Mutating a nanobody against the toxin CcdB

The target is CcdB, a bacterial toxin, with the sequence: MAQFDIYANPDKAQRTAFPWCVDMQSDLLGVLPTRLVMPLTTQKYLPPKAPRRLCPPVHWEGETFFALPQMTSPFRVKDLGTAKGNVRIASNDLVAALDAVISGV

The binder is a nanobody whose starting sequence is: EVQLVESGGGLVQPGGSLRLSCAASGFTFDLYFMSWVRQAPGKGLEWVATIGFTNDYTDYVDSVKGRFTISRDNAKKSLYLQMNSLRAEDTAVYYCAKKGFNPSVLGSRGQGTLVTVSS

Modelled complex:
């Protein structure tokens, strides 16, 4: 597992609204039993007045999803399943989205 | 600070109806999924319903499907639960909760409102 690995949402009940999620945790913290995970949503379920920097687009498998940094949560490593790929190309936008939650800008 | 204040509970006969409300403040309400959970006397918390960022996504525990309707008004920062065809087993304290992404981590919730369904 690595930072910016993308997973299918381990909770099948929520996959309509959150089909994917991204491991945001630094590789330097790879020994911890949990990862900090950010969900991705679709255009249909994007919050209506979300600030542009808060919910950046993430392109994955030919489709565009949107990050939800305000819903970032810890998951146990054992609950995440197998990574389906890595979205490091979006890392700057994803880190900036988390910064927006922390700083409020 | 995050505040969730539930209201609308009371005593009702089986088959009756109640509408619960939850007033939210201290956070950006429309950026979170919201849930209703309940706790029957002497029991653990049971998930009842979840609503997405708008009224377009709703999900319910099987025992309340067709009887309960979750809704929200983002302009009023309010969450609602319309409960119809109430049964004795619906007796519980009902809590409104800010839902996180991990289902094992319950976010902030209010003090609850008591619903008693009794003859």
């Amino acid at each position: 597992m690595a930072q910016f690995d993308i997973y299918a949402n381990p909770d099948k009940a929520q996959r309509t609204a959150f089909p994917w999620c991204v491991d945001m945790q630094s590789d330097l913290l790879g020994v911890l039993p949990t990862r900090l995970v950010m969900p991705l949503t679709t255009q249909k379920y994007l919050p209506p007045k979300a600030p542009r920097r808060l919910c950046p687009p993430v392109h994955w498998e030919g489709e565009t999803f949107f990050a939800l940094p305000q819903m970032t949560s810890p998951f146990r490593v054992k609950d995440l399943g197998t990574a389906k790929g890595n979205v490091r190309i979006a890392s700057n936008d994803l880190v900036a989205a988390l910064d927006a939650v922390i700083s409020g800008v | 600070e995050v505040q969730l204040v539930e209201s609308g509970g009371g005593l009702v006969q089986p088959g009756g109806s109640l509408r619960l409300s939850c007033a939210a403040s201290g956070f950006t309400f429309d950026l979170y999924f919201m849930s209703w959970v309940r706790q029957a006397p002497g029991k653990g918390l049971e998930w009842v319903a979840t609503i997405g960022f708008t009224n377009d996504y709703t999900d319910y525990v099987d025992s309340v499907k067709g009887r309960f309707t979750i809704s929200r008004d983002n302009a009023k920062k309010s969450l609602y639960l319309q409960m119809n065809s109430l049964r004795a087993e619906d007796t519980a304290v009902y809590y409104c909760a800010k839902k996180g992404f991990n289902p094992s981590v319950l976010g902030s919730r209010g003090q609850g409102t008591l619903v008693t369904v009794s003859s």

Residues are numbered sequentially along each chain, not by an antibody scheme. The site on CcdB combines helical residues (including A17, K44, Y45, Q70, M71 and D79), strand residues (C21, V37, P39 and S73 to F75) and loop residues (including N9, D11, Q14, F18, P47 and P48). All structures and binding outcomes here are computed, and none is measured. Each mutant is compared with the reference, the best design so far. At first this is the starting nanobody, which cannot be placed on the target with confidence.

Would you expect G100P, F101Y and P103F, all in the binder's CDR3 loop, to help it engage the target?

Result: No, they are predicted to hinder engagement. The mutations shift a rigid proline along the loop and add aromatic bulk. Neither design has a reliable pose, so contacts cannot explain the decline.

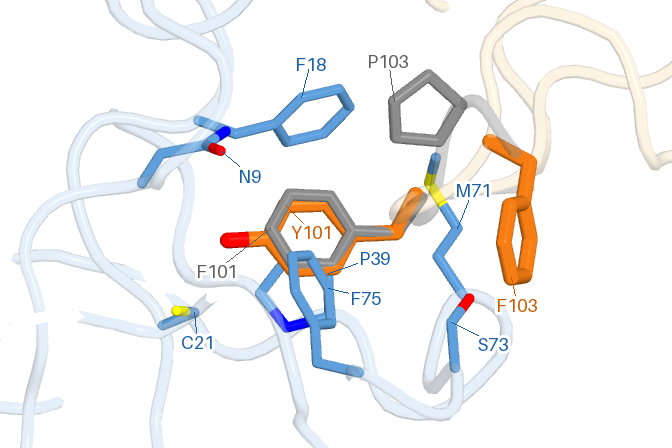
F101Y and P103F near target F18, M71 and F75, with old side chains in gray, new ones in orange and target residues in blue. Only one of the repeated predictions is pictured each time, with dashes for its possible hydrogen bonds; the text counts only contacts that most of the models share.

What is the consequence for binding of F33Y in CDR1 together with F101W in CDR3?

Result: Predicted binding is reduced. One ring gains a hydroxyl and the other grows into an indole. The binder still has no dependable placement, and neither mutation can be singled out.

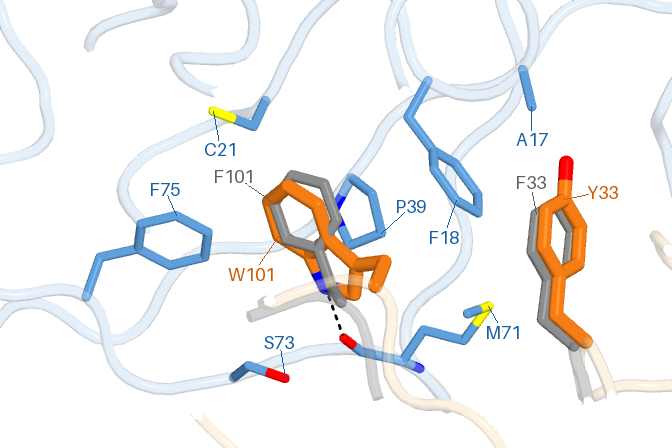
F101W and F33Y with target A17, F18, M71 and F75.

Should you expect G100F in CDR3 to leave binding intact, or change it?

Result: It changes predicted binding for the better. The binder now takes a defined pose, with its F100 against target M71. An aromatic ring suits methionine's nonpolar side chain, and replacing glycine may also steady the loop. This mutant becomes the reference.

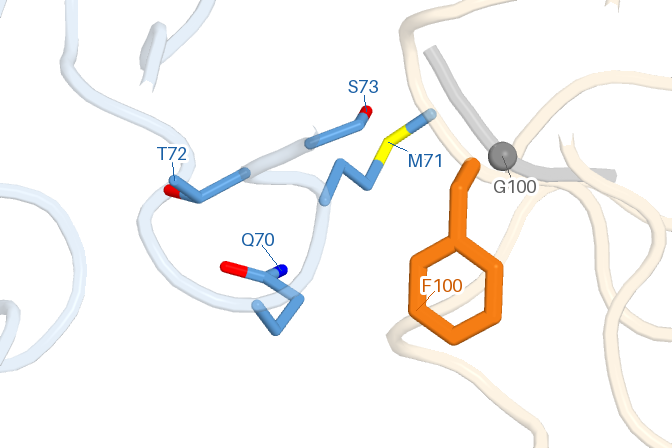
G100F beside target Q70, M71, T72 and S73.

Is a mutant with G52Y and Y57F in CDR2 and F100L in CDR3 better than the reference, worse, or the same?

Result: It is predicted to be worse. Binder Y52 reaches target A17 and Y45, where glycine has no lasting contact, and binder residue 57 shifts from target A17 and Y45 to K44 and Y45. However, binder L100 only grazes target Q70, M71 and S73. Binder F33 also leaves target A17, and binder K99 loses its hydrogen bond to target Q14. These losses may outweigh the gain.

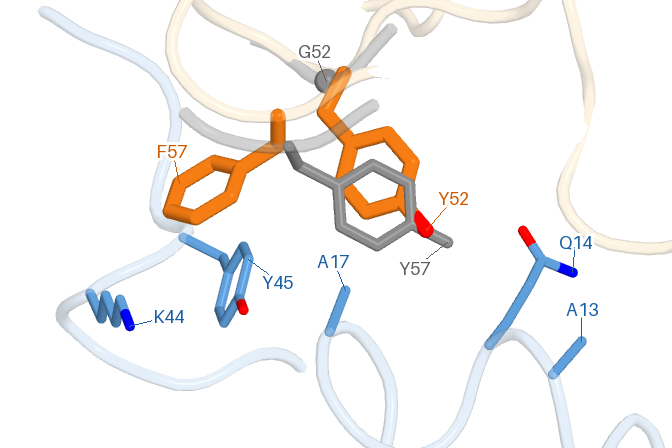
Y57F and G52Y with target A17, K44 and Y45.

Would you expect G52Y alone to help the binder engage the target?

Result: No, it is expected to hinder engagement severely. Binder G52 makes no consistent target contact, yet with tyrosine in its place the pose becomes uncertain. One possibility is that the surrounding side chains leave too little room for a ring.

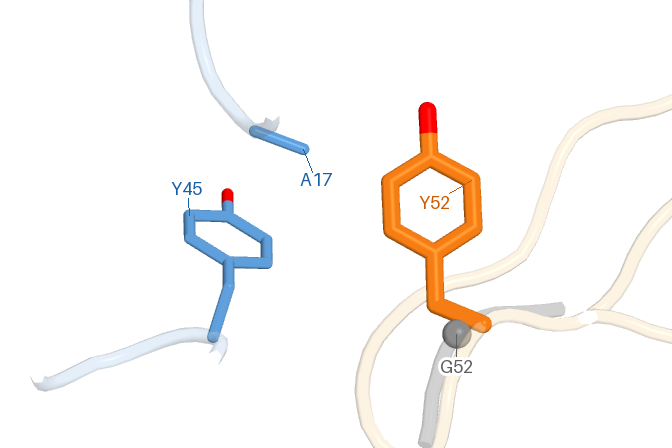
G52Y near target A17 and Y45.

How would you summarise the effect of P103Y, in CDR3, on binding?

Result: Modelled binding is reduced. Binder P103 lightly brushes target D11 and Q14, while tyrosine brushes only D11. The larger side chain finds no firm contact, and the loop may miss proline's stiffness.

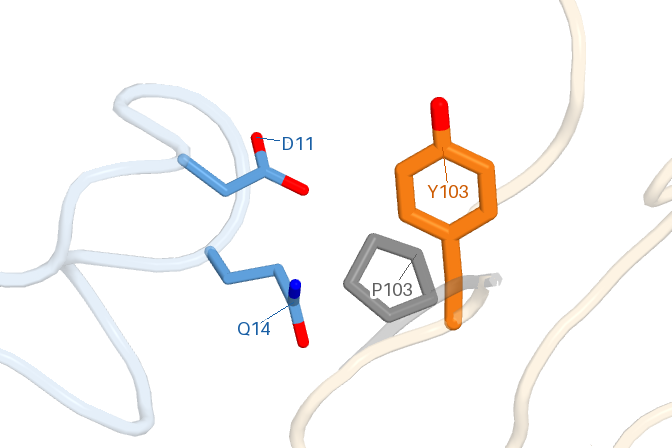
P103Y near target D11 and Q14.

Should F33P in CDR1, combined with G52Y and Y57F in CDR2, leave binding intact or change it?

Result: The predicted change is for the better. Binder F33 lies against target A17, F18 and M71, whereas the smaller proline keeps only M71. Binder Y52 takes over target A17 and F18 and also meets Y45. Binder F57 rests on target K44 and Y45, and binder F53 gains target F18.

Both earlier mutants with G52Y retain F33, which suggests that the two rings compete for one patch and that proline makes room. This remains an inference, since F33P is not tested alone. All three mutations join G100F in the reference.

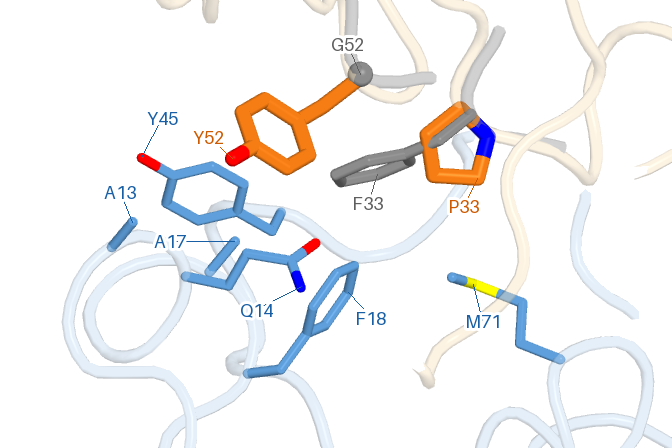
F33P and G52Y with target A17, F18, Y45 and M71.

Is the CDR2 mutant with F53Y and T54K better than the reference, worse, or the same?

Result: It is computed to be far worse. Binder F53 nestles among target F18, P47, L68 and M71, while tyrosine contacts Y45 and P47 instead. Binder residue 54 stays against target P48. A hydroxyl probably suits that nonpolar hollow poorly, although the new lysine may share the blame.

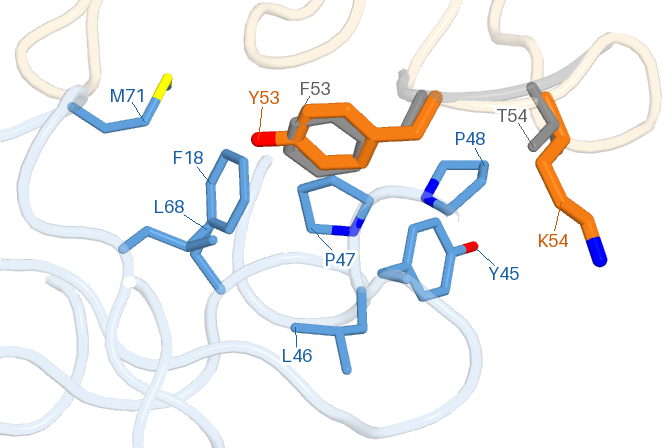
F53Y and T54K with target F18, Y45, P47, P48, L68 and M71.

Would you expect Y32Q in CDR1 to help engagement?

Result: No, the prediction is a large setback. Binder Y32 rests against target Q70, which glutamine hardly reaches, and binder F53 loses its contact with target F18. The flat ring seems both to cover Q70 and to support the nearby CDR2 loop in a way that a flexible amide does not.

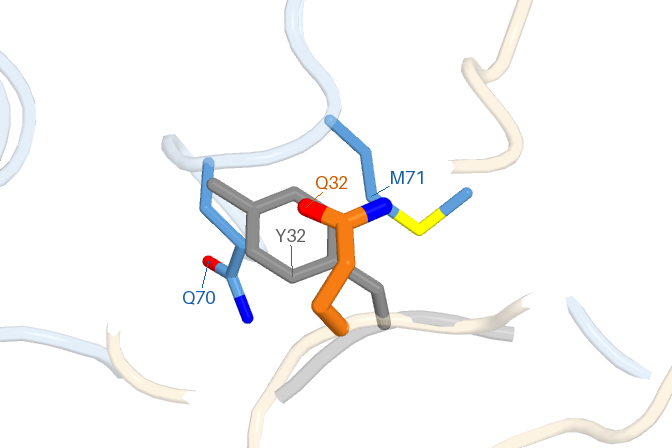
Y32Q beside target Q70 and M71.

What happens to binding with Y52R and F53S in CDR2 plus F100W in CDR3?

Result: Predicted binding falls sharply, and the binder can no longer be placed reliably. In the reference, its Y52 and F53 cover a largely nonpolar surface around target F18, and its F100 meets target M71. Trading two rings for a charged chain and a small polar group is a plausible cause, but the tryptophan's effect cannot be separated out.

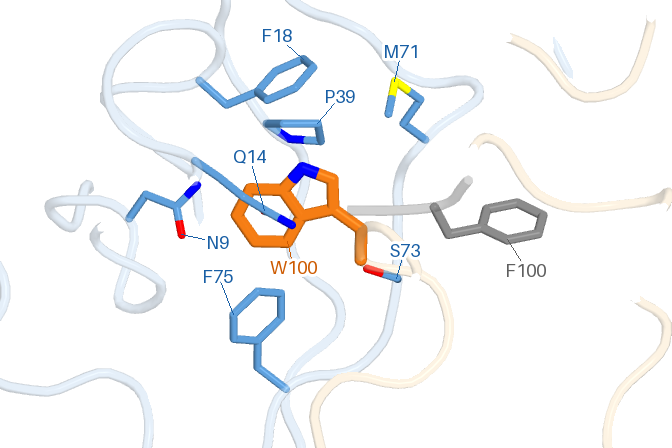
F100W with target F18, M71, S73 and F75.

Should you expect D30S in CDR1, with K99R and F100L in CDR3, to preserve binding or alter it?

Result: They alter modelled binding for the better. Binder L100 keeps phenylalanine's contact with target M71 and adds S73. The other two positions remain marginal: binder S30 skims target P47, and binder R99 skims target M71. Leucine may fit this spot well, but it also appears in an earlier unfavorable combination and cannot take sole credit. All three mutations pass into the reference.

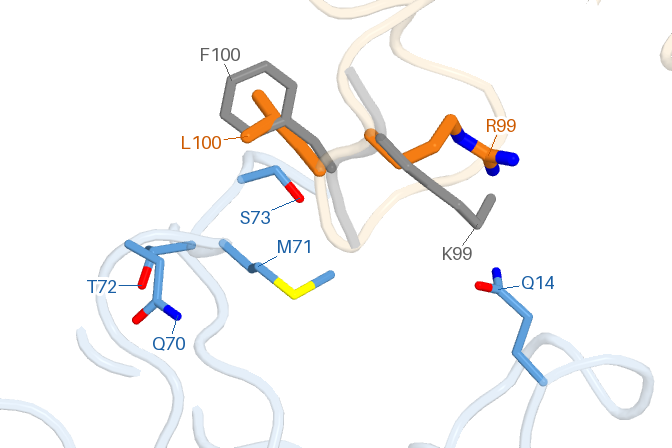
F100L and K99R with target Q14, Q70, M71 and S73.

With Y32L in CDR1 and Y52H in CDR2, is the binder better, worse, or the same?

Result: It is predicted to be much worse. Binder L32 still meets target Q70, but binder H52 keeps only target F18, giving up A17 and Y45. In CDR3, V105 gains target P74, while F101 loses a backbone hydrogen bond to target S73 and P103 comes away from target D11. Histidine may be too small and polar to replace tyrosine, though either mutation could be disturbing the pose.

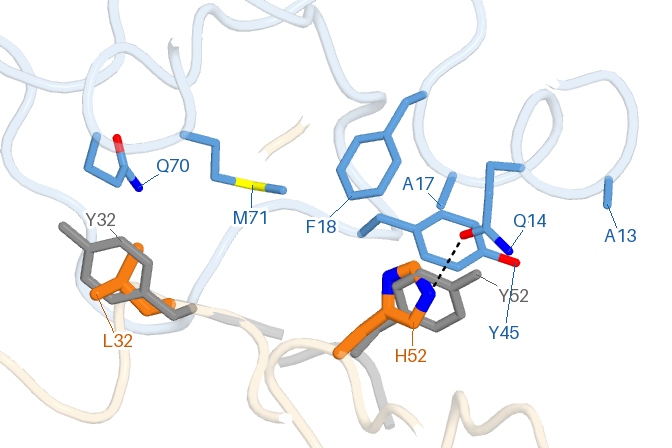
Y52H and Y32L with target A17, F18, Y45 and Q70.

Would L31H in CDR1, together with R99L and N102F in CDR3, help the binder engage CcdB?

Result: No, engagement is expected to suffer greatly, and no trustworthy pose remains. In the reference, binder L31 lies against target P47 and Q70, with a backbone hydrogen bond to Q70. Binder N102 hydrogen-bonds with target S73 and P74, while binder R99 makes only glancing contact. Positions 31 and 102 therefore seem to have more to lose, but the cause is not isolated.

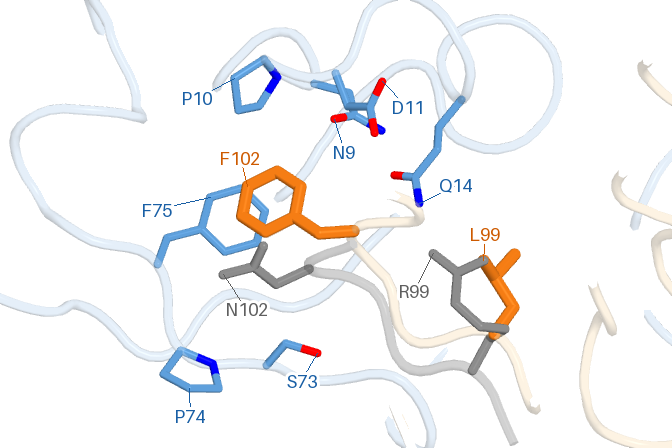
N102F and R99L with target Q14, S73, P74 and F75.

What does F53V in CDR2 mean for binding?

Result: Computed binding is greatly reduced. Valine keeps target P47 and picks up Y45 and P48, but loses F18, L68 and M71. Elsewhere, binder T54 leaves target P48, binder L100 leaves target M71, and binder F101 loses its backbone hydrogen bond to target S73. Being nonpolar is apparently not enough here, and the hollow seems to need phenylalanine's reach.

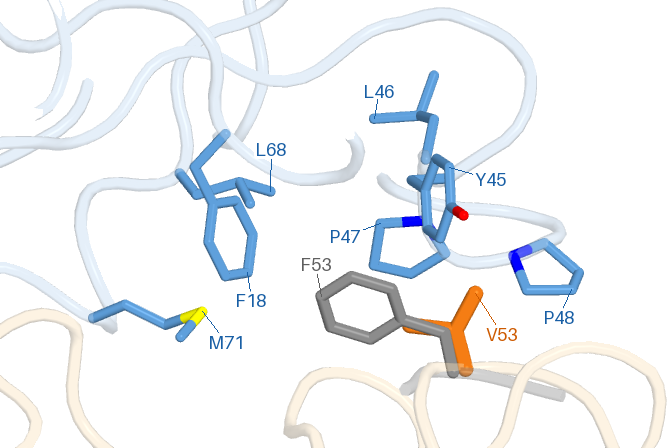
F53V with target F18, Y45, P47, P48, L68 and M71.

Should T54V and F57D, both in CDR2, leave binding as it is or change it?

Result: They change predicted binding for the worse. Binder V54 meets target P48 as threonine does. Binder D57 stays against target Y45 and forms a salt bridge with target K44 in place of the ring's packing, while binder F53 loses target M71. The charge pair may not repay the cost of shedding water and losing the ring, although valine could also contribute.

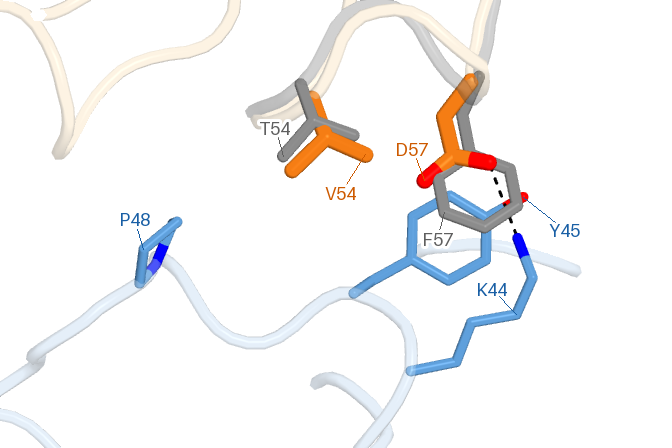
F57D and T54V with target K44, Y45 and P48.

Is the CDR3 mutant with S104K and V105I better than the reference, worse, or the same?

Result: It is predicted to be better. Binder S104 has no stable partner on the target, whereas lysine is long enough to form a salt bridge with target D79. Binder I105, a carbon larger than valine, turns a faint touch on target P74 into real packing. Either gain may be responsible, and both mutations are carried into the reference.

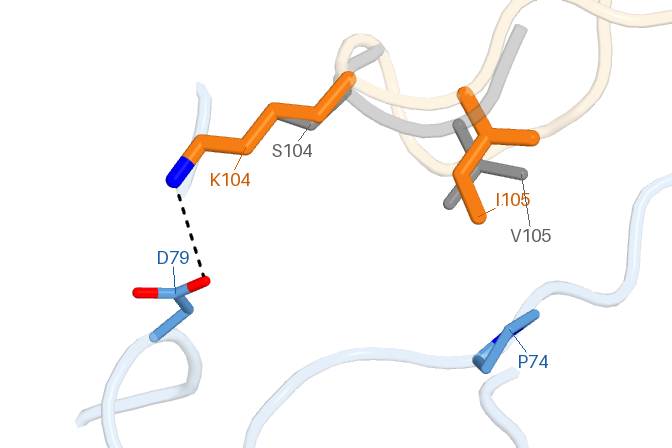
V105I and S104K with target P74 and D79.

Would you expect Y32N in CDR1 to help the binder engage its target?

Result: No, it is predicted to hinder engagement. Asparagine only grazes target Q70, where tyrosine sits firmly, and binder F53 and L100 both lose target M71. As with glutamine, an amide seems unable to supply the ring's surface or its support for neighboring contacts.

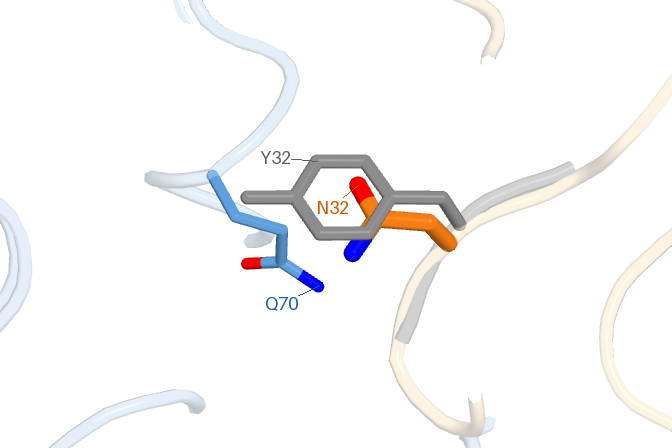
Y32N beside target Q70.

How would you sum up the effect of P33V in CDR1, D59M in CDR2 and F101H in CDR3?

Result: Modelled binding drops steeply. Binder F101 is surrounded by target N9, F18, C21, V37, P39, M71 and F75. Histidine adds a hydrogen bond to target N9 but loses packing with F18, V37 and M71, along with the backbone hydrogen bond to S73. Binder V33 keeps target M71 and adds F18, binder M59 loses aspartate's faint touch on target A13, and binder L100 leaves target M71. A smaller, more polar ring in a mostly nonpolar pocket is the likeliest explanation, though not an isolated one.

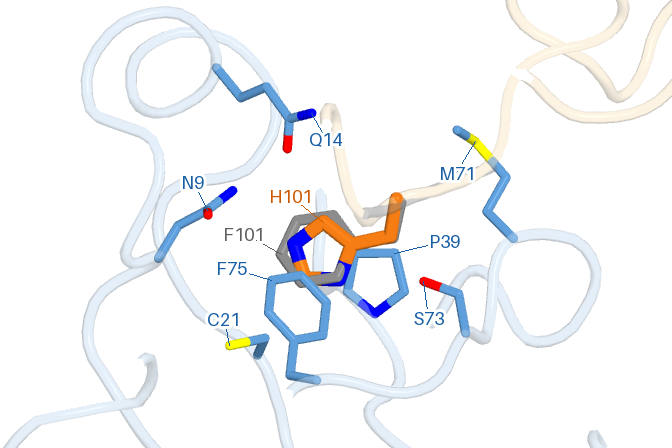
F101H with target N9, C21, P39, M71, S73 and F75.

Should you expect N102I in CDR3 to leave binding intact, or change it?

Result: It changes predicted binding very much for the worse. Binder N102 makes a backbone hydrogen bond to target S73, bonds to the backbone of target P74 and rests on target F75. Isoleucine touches the same residues without those bonds. Although binder Y32 gains target M71, binder F53 and L100 lose it, and binder F101 loses its backbone pairing with it. Asparagine's polar bonds probably help align CDR3 along the target strand.

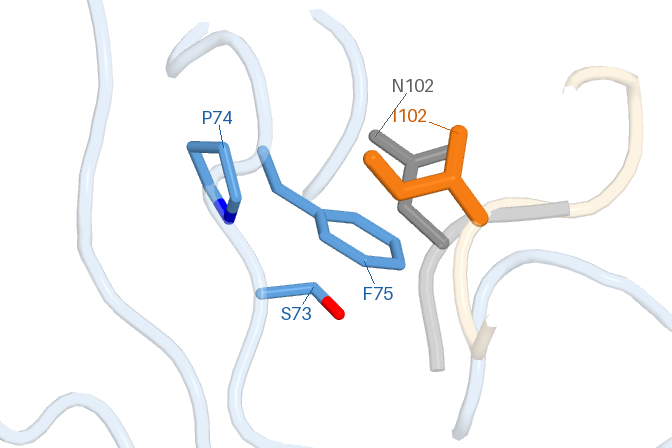
N102I with target S73, P74 and F75.

The best design overall is the reference reached with S104K and V105I. Relative to the start it carries D30S, F33P, G52Y, Y57F, K99R, G100L, S104K and V105I. It is predicted to bind far better than the starting nanobody, and its interface is modelled with confidence.

Its sequence is: EVQLVESGGGLVQPGGSLRLSCAASGFTFSLYPMSWVRQAPGKGLEWVATIYFTNDFTDYVDSVKGRFTISRDNAKKSLYLQMNSLRAEDTAVYYCAKRLFNPKILGSRGQGTLVTVSS

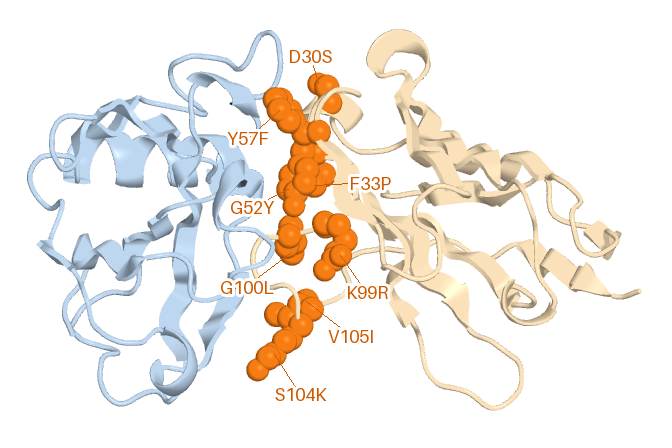
The whole final complex, with the target in pale blue, the binder in pale orange and the side chains that differ from the start as orange spheres.

What, then, does CcdB want from a binder? The predictions favor a nonpolar core around target F18 and M71. Phenylalanines at binder positions 53 and 101 fill its hollows, with P33 and L100 also lying against target M71. Binder Y52 and F57 extend the aromatic surface across target A17, K44 and Y45, although Y52 is favored only in designs that also carry the compact P33. Binder L31 and Y32 cover target Q70.

Along CDR3, the predictions favor keeping the backbone hydrogen bonds of F101 and an asparagine at 102 to bond with target S73 and P74. At the edge, they favor the pair of a lysine at 104 facing target D79 and an isoleucine at 105 against target P74.

They disfavor amides at binder position 32, valine at 53, isoleucine at 102 and tyrosine at 103, as well as the combinations that put smaller or more polar residues in place of the rings at 52, 53, 57 or 101. A new salt bridge or hydrogen bond appears worthwhile when the existing packing survives alongside it.